# A nanobody against bacterial maltose O-acetyltransferase

A phenylalanine on a surface loop of maltose O-acetyltransferase was the landmark of this site, with a histidine, an isoleucine and a valine nearby. Structures and outcomes alike were computed rather than measured, so every statement about binding is a prediction from a modeled interface.

Target sequence: MALGGITIEDNVQIGPNVTLLTANHDIKQMNILNTKPIHIKQGAWIGARAIILPGITIGEHAIVGAGSVVTKSVANFDVVAGNPAKVIKRNGESHG

Starting nanobody: QVQLVESGGGLVQAGGSLRLSCGASGTTIKFYPMGWYRQASGKQRELVASISINGRTLYADSVKGRFTISRDNAKNTVYLQMNSLKPEDTAVYYCKAVRPEGDDIYVYWGQGTQVTVSS

Numbering runs sequentially along each chain, without an antibody scheme. Mutated positions belong to the nanobody, and the residues they touch belong to the target. A script chose the mutations, and each round was compared with the reference, the best design up to then.

## Round 1

The mutations were P to S at position 33, S to R at 52 and Y to D at 106. P33 had packed on target I63 and F77, S52 had grazed H61, and Y106 had lain along G92, E93 and S94. The set was predicted to diminish binding sharply and was dropped. No reliable pose emerged, though lost nonpolar packing was a plausible cause.

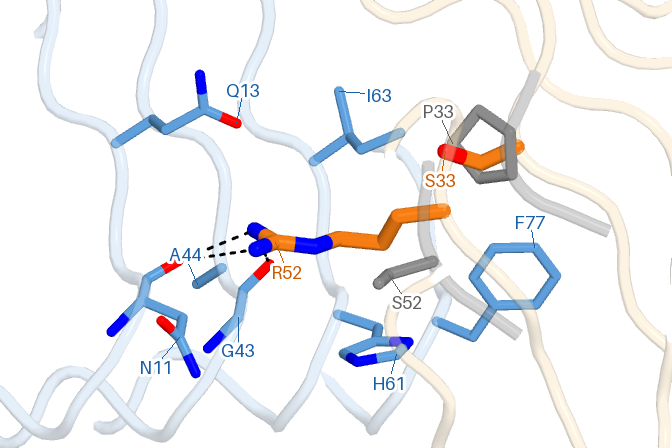
S to R at 52 and P to S at 33 near target H61, I63 and F77, with old side chains gray, new ones orange and target residues blue. Only one of the repeated predictions is pictured each time, with dashes for its possible hydrogen bonds; a bond that most other predictions lack is treated as absent in the text.

## Round 2

S to E at position 52, at the edge of target H61, came with V to A at 98, which had packed on I63, F77 and V79. Predicted binding fell steeply, and the reference stayed. The complex could not be modeled confidently; alanine may have left that hydrophobic patch underfilled.

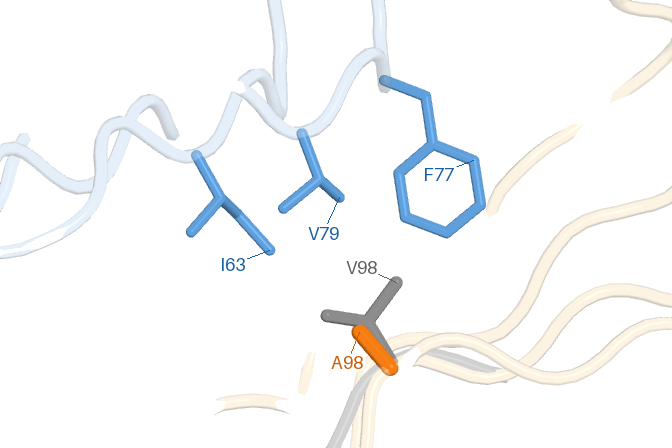
V to A at 98, superposed on the reference pose, with target I63, F77 and V79.

## Round 3

G to L at position 35 accompanied S to G at 50. G35 had brushed target F77, while S50 had packed on it and hydrogen-bonded to H61. The pair was predicted to diminish binding greatly and was discarded. With no dependable pose, crowding by leucine and loss of the serine hydroxyl both remained possible causes.

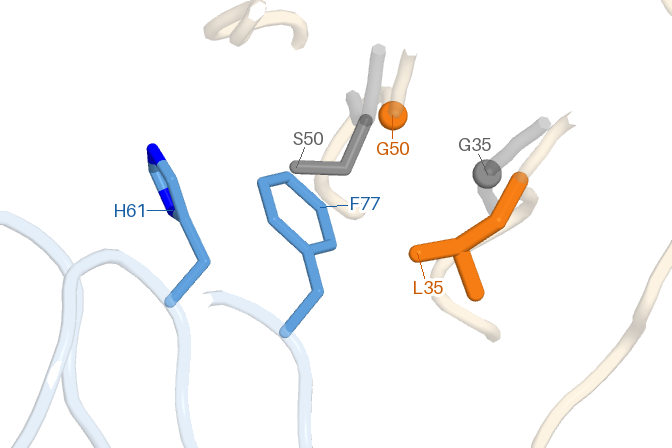
S to G at 50 and G to L at 35 beside target H61 and F77.

## Round 4

P to M at position 33 replaced the ring lying on target I63 and F77, and N to R at 54 changed a residue with no steady contact. This was predicted to boost binding and became the reference. M33 kept both contacts and reached H61, and nanobody I105 gained I63, although some peripheral packing went. R54 found no lasting partner. Methionine's longer reach may have helped, but neither mutation was tested alone.

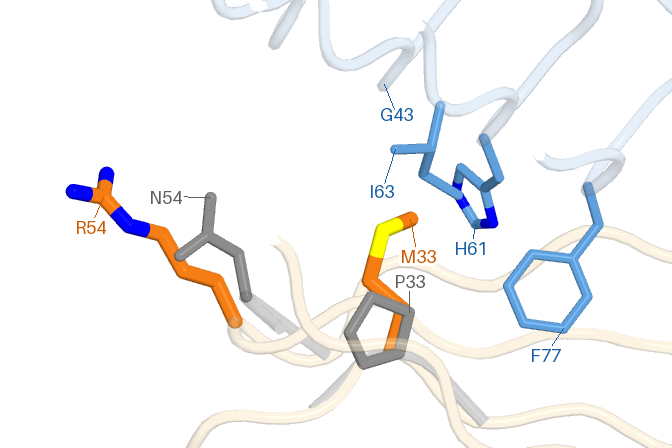
P to M at 33 and N to R at 54 with target G43, H61, I63 and F77.

## Round 5

Next came S to T at position 50, against target H61 and F77, and V to I at 98, against I63, F77 and V79. They were predicted to diminish binding and were not kept. Both retained their partners, but nanobody Y37 lost its hydrogen bond to the F77 backbone, and D103 its salt bridge to target R49. The added bulk may have nudged the surfaces out of register.

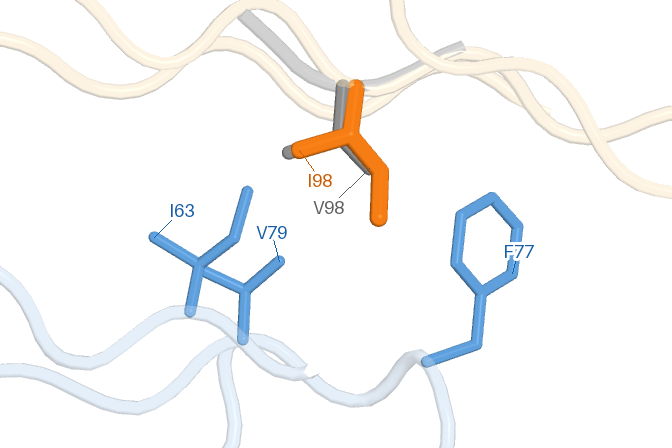
V to I at 98 against target I63, F77 and V79.

## Round 6

R to S at position 56 was paired with Y to D at 108. R56 had only skimmed target N11, Q42 and H61, and Y108 had grazed N91. The model predicted a boost in binding, and both were carried forward. S56 hydrogen-bonded to H61, while D108 remained marginal. A short hydroxyl side chain probably suited the histidine better than a long, mobile arginine, though the aspartate may have contributed.

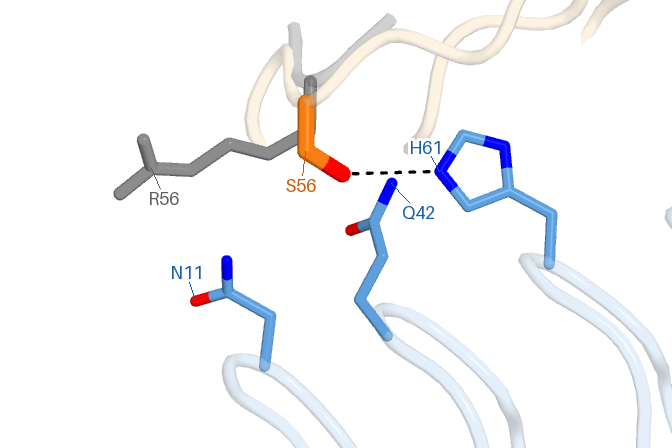
R to S at 56 among target N11, Q42 and H61.

## Round 7

S to G at position 56 removed the hydroxyl beside target H61, and D to R at 108 reversed the charge near N91. Binding was predicted to diminish markedly, so the reference held. G56 bonded to H61 through its backbone, and R108 had no steady contact. The nanobody shifted, and M33 and Y37 lost contacts with target F77, which probably outweighed new packing on Q13, G43 and W45.

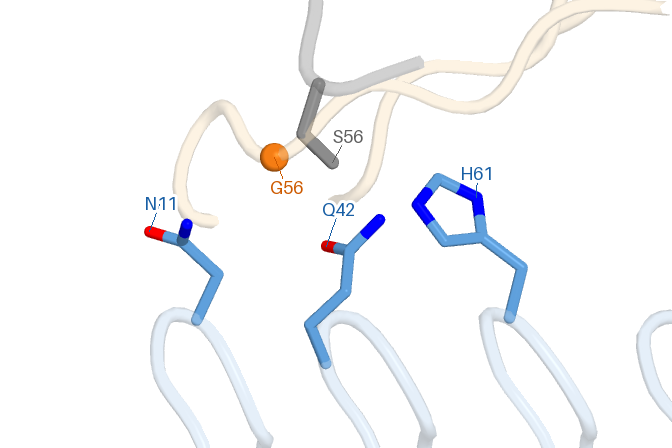
S to G at 56 with target N11, Q42 and H61.

## Round 8

The mutations were G to A at position 35, S to D at 50 and S to A at 56. G35 had brushed target F77, and both serines had hydrogen-bonded to H61. A large predicted loss of binding ruled the set out. No convincing pose formed, perhaps because both hydroxyls were gone and a charge had been placed beside the F77 ring.

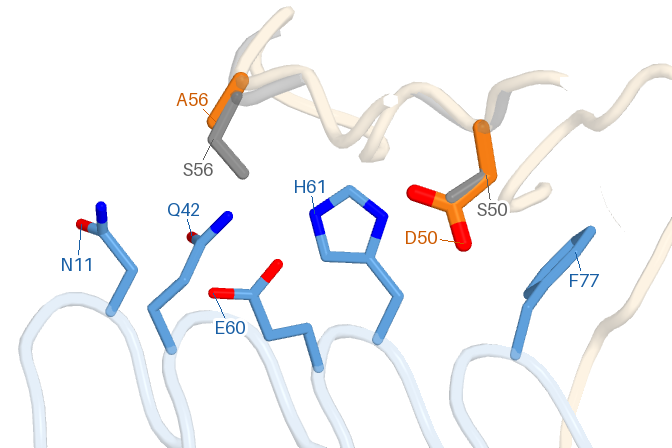
S to D at 50 and S to A at 56, superposed on the reference pose, near target E60, H61 and F77.

## Round 9

M to P at position 33 restored the original residue where methionine had touched target H61, I63 and F77. S to T at 56 altered a hydrogen-bond partner of H61. Predicted binding was essentially unchanged, and the reference stayed. P33 packed on W45, I63 and F77, while T56 kept the hydrogen bond and touched N11. Both swaps apparently preserved the useful chemistry, unless their effects canceled.

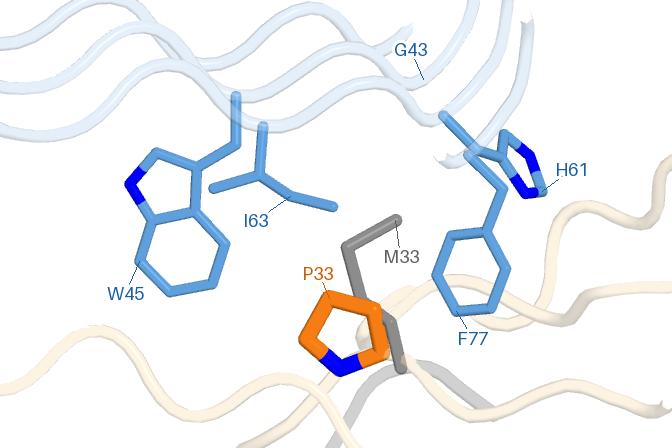
M to P at 33 with target W45, H61, I63 and F77.

## Round 10

S to R at position 56, the partner of target H61, came with P to I at 100, which had packed on W45 and I63. The pair was predicted to diminish binding severely and was dropped. R56 bonded to N11 instead of H61, and I100 kept proline's contacts. The lost histidine bond may have mattered, as may the loss of proline's restraint on CDR3.

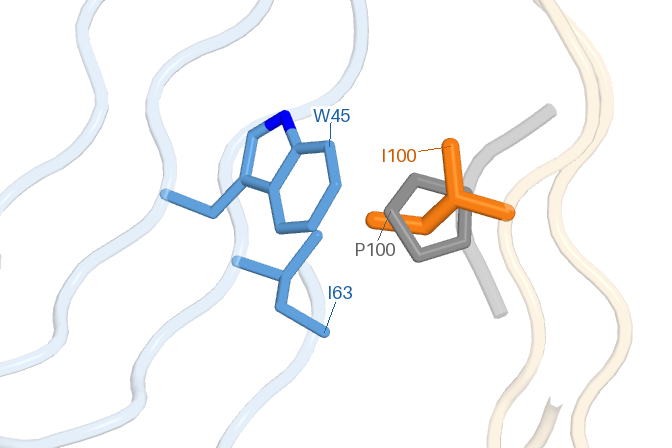
P to I at 100 against target W45 and I63.

## Round 11

I to K at position 51, P to F at 100 and D to E at 103 were made together. I51 had grazed target H61, P100 had rested on W45 and I63, and D103 had formed a salt bridge with R49. Predicted binding dropped heavily, and none was kept. The pose was too uncertain to explain why, though isoleucine at this position usually helps support the nanobody's own fold.

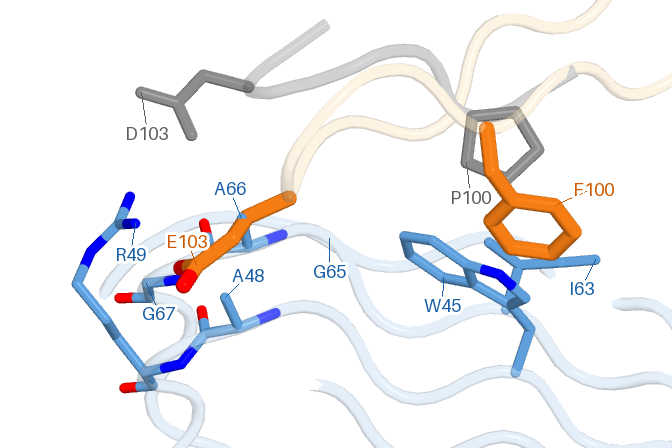
P to F at 100 and D to E at 103, superposed on the reference pose, near target W45, R49 and I63.

## Round 12

P to I at position 100, on target W45 and I63, was now combined with D to Y at 108, at the fringe of N91. This was predicted to diminish binding strongly, leaving the reference in place. I100 kept its partners and Y108 packed on G92, but nanobody S56 and W109 lost hydrogen bonds to target H61 and the K89 backbone. Every variant lacking P100 had fared badly, suggesting that its rigidity mattered.

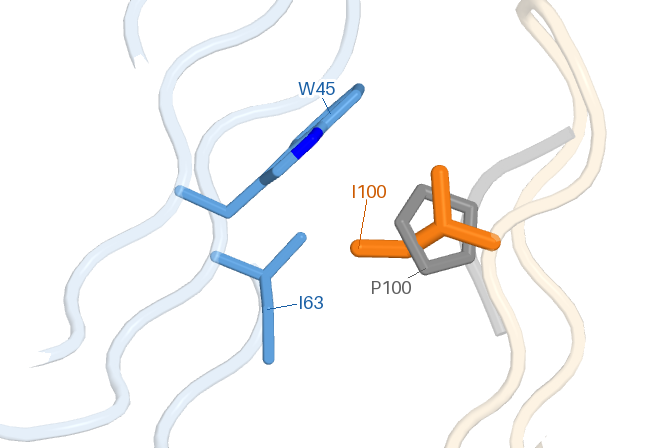
P to I at 100 beside target W45 and I63.

## Round 13

S to G at position 50 removed the side chain touching target H61 and F77. T to D at 57 changed a residue whose backbone bonded to Q42. The prediction was for much diminished binding, and both were discarded. D57 kept the backbone bond, but G50 scarcely reached either partner, and nanobody Y37 stopped packing on F77. Glycine probably left a gap beside the ring.

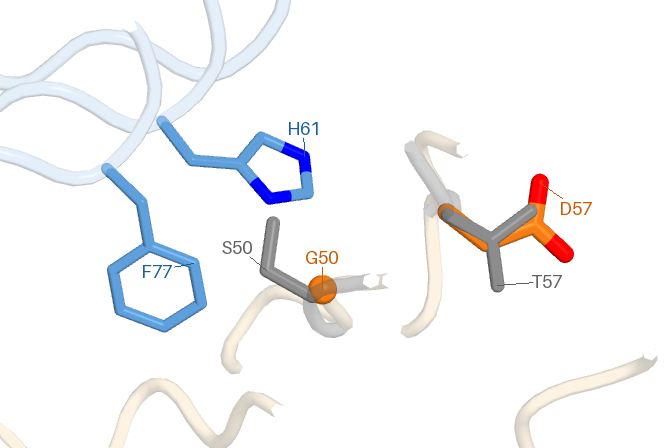
S to G at 50 and T to D at 57 with target H61 and F77.

## Round 14

T to H at position 57, backbone-bonded to target Q42, accompanied I to T at 105, which had packed on G65 and V79. These were predicted to diminish binding substantially and were not retained. H57 lost the bond, T105 had no steady contact, and the pose shifted, pulling nanobody M33 and Y37 off F77. Threonine was plausibly too small and polar for the surface around V79.

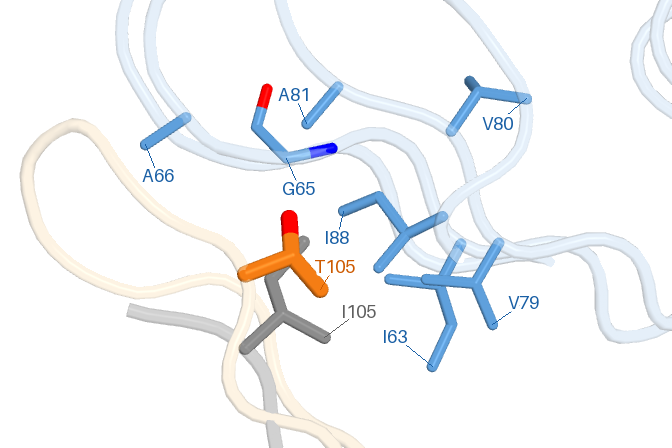
I to T at 105 near target I63, G65 and V79.

## Round 15

S to Q at position 56 lengthened the partner of target H61, and V to K at 107 put a charge where valine had packed on V79. Predicted binding declined sharply, so the reference stood. No trustworthy pose resulted. Lysine would be a poor match for V79, particularly with target K89 and R90 nearby.

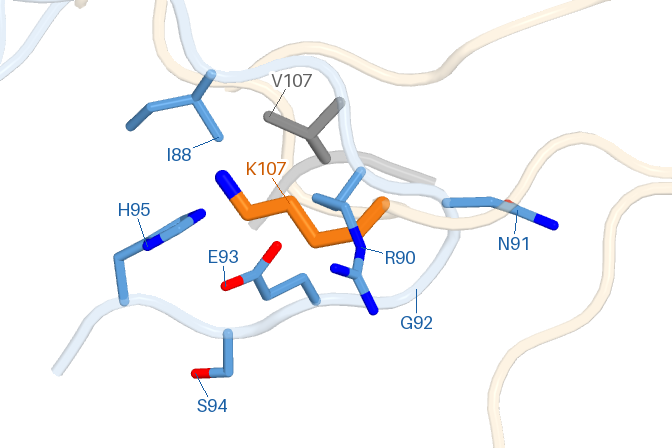
V to K at 107, superposed on the reference pose, near target I88, R90 and N91.

## Round 16

The mutations were S to G at position 52, L to S at 58 and D to A at 103. S52 had grazed target H61, L58 had packed on E60, H61 and N76, and D103 had paired with R49. Together they were predicted to boost binding and became the reference. S58 hydrogen-bonded to E60, nanobody S50 gained packing on H61, and G52 stayed marginal. A103 had no steady contact, so the salt bridge appeared dispensable here. A hydroxyl may have suited the glutamate better than leucine did, though no mutation was isolated.

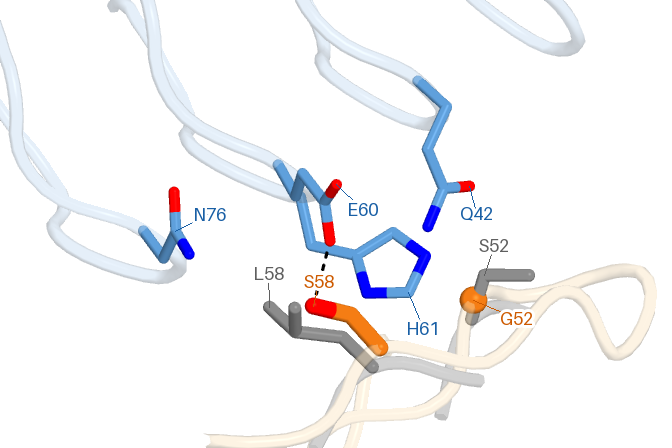
L to S at 58 and S to G at 52 with target Q42, E60, H61 and N76.

## Round 17

S to I at position 50, against target H61 and F77, came with D to E at 108, which by now hydrogen-bonded to N91. They were predicted to diminish binding greatly and were dropped. The model settled on no clear pose. Isoleucine lacked a hydroxyl for H61 and may have been too bulky.

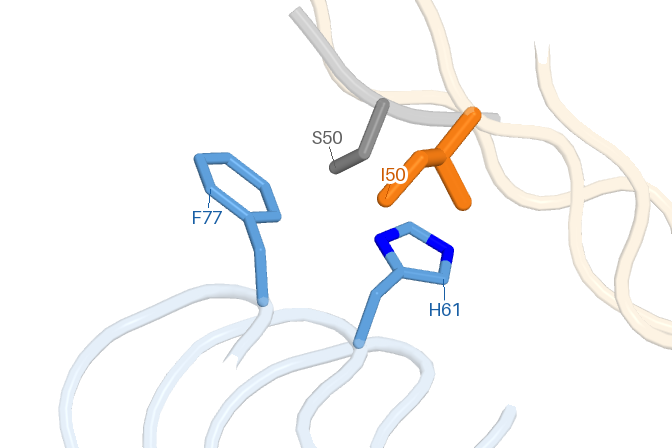
S to I at 50 beside target H61 and F77.

## Round 18

S to R at position 50, again at target H61 and F77, was paired with E to V at 101, which had packed on W45. A steep fall in predicted binding left the reference standing. The placement was unreliable, but arginine probably could not fit where serine had.

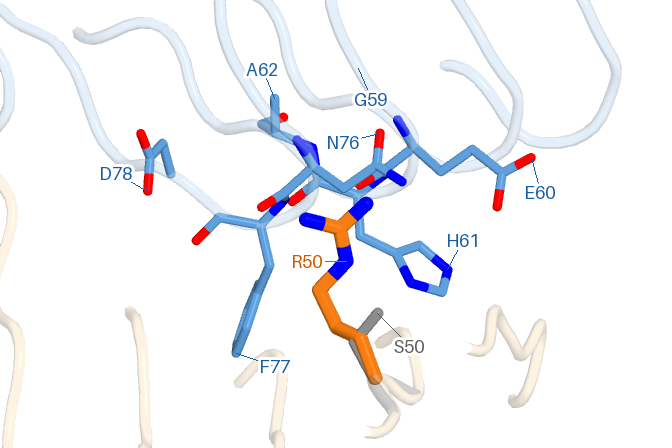
S to R at 50, superposed on the reference pose, among target E60, H61, N76 and F77.

## Round 19

S to T at position 50 and V to I at 98 were repeated on the current reference, where both old residues packed on target F77. This time they were predicted to diminish binding drastically, and were again rejected. No credible pose remained, hinting that this interface had even less room for added bulk.

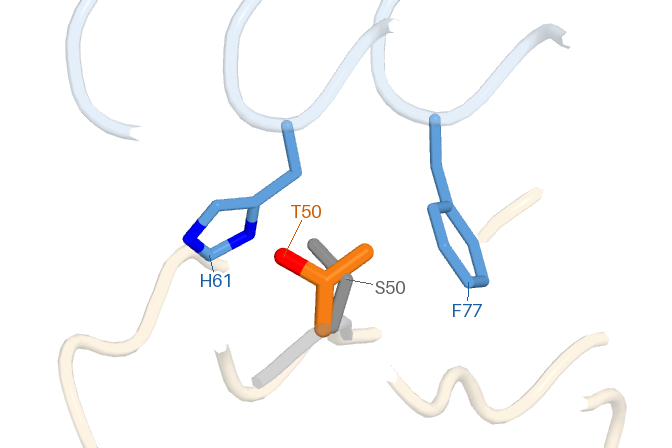
S to T at 50, superposed on the reference pose, with target H61 and F77.

## The final design

The best design came from round 16 and was predicted to bind far better than the start, with a confidently modeled interface. It carried M33, G52, R54, S56, S58, A103 and D108.

Final nanobody: QVQLVESGGGLVQAGGSLRLSCGASGTTIKFYMMGWYRQASGKQRELVASIGIRGSTSYADSVKGRFTISRDNAKNTVYLQMNSLKPEDTAVYYCKAVRPEGADIYVDWGQGTQVTVSS

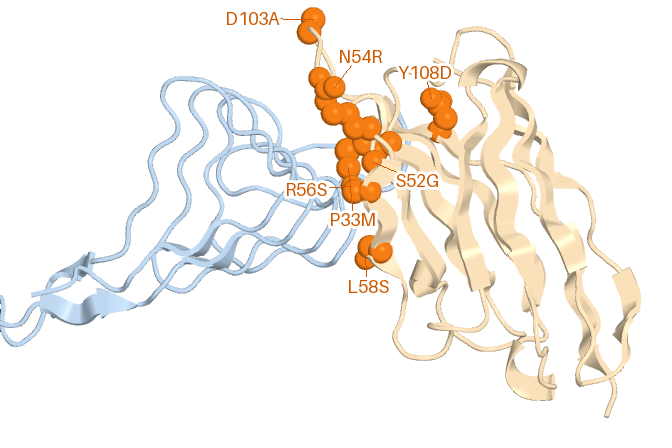
The final complex, with the target pale blue, the nanobody pale orange and side chains that differ from the start as orange spheres.

## What this target wants

The predictions favored a close fit around target F77. Nanobody M33, Y37, L47, S50, K96 and V98 packed on it, and Y37 and K96 hydrogen-bonded to its backbone. On the neighboring patch of target W45, I63 and V79, they favored nonpolar side chains: methionine or proline at 33, valine at 98 and 107, proline at 100 and isoleucine at 105.

At target H61 and E60, the preference was for small hydroxyl side chains: serine at 50 and 58, and serine or threonine at 56. Nanobody V107, D108 and W109 secured the other edge through hydrogen bonds to target N91 and the K89 backbone.

The models argued against replacing S50 or P100, resizing V98, making 105 or 107 polar, and putting a long side chain or one without a hydroxyl at 56. Because the mutations always came in groups, each of these preferences remained an inference.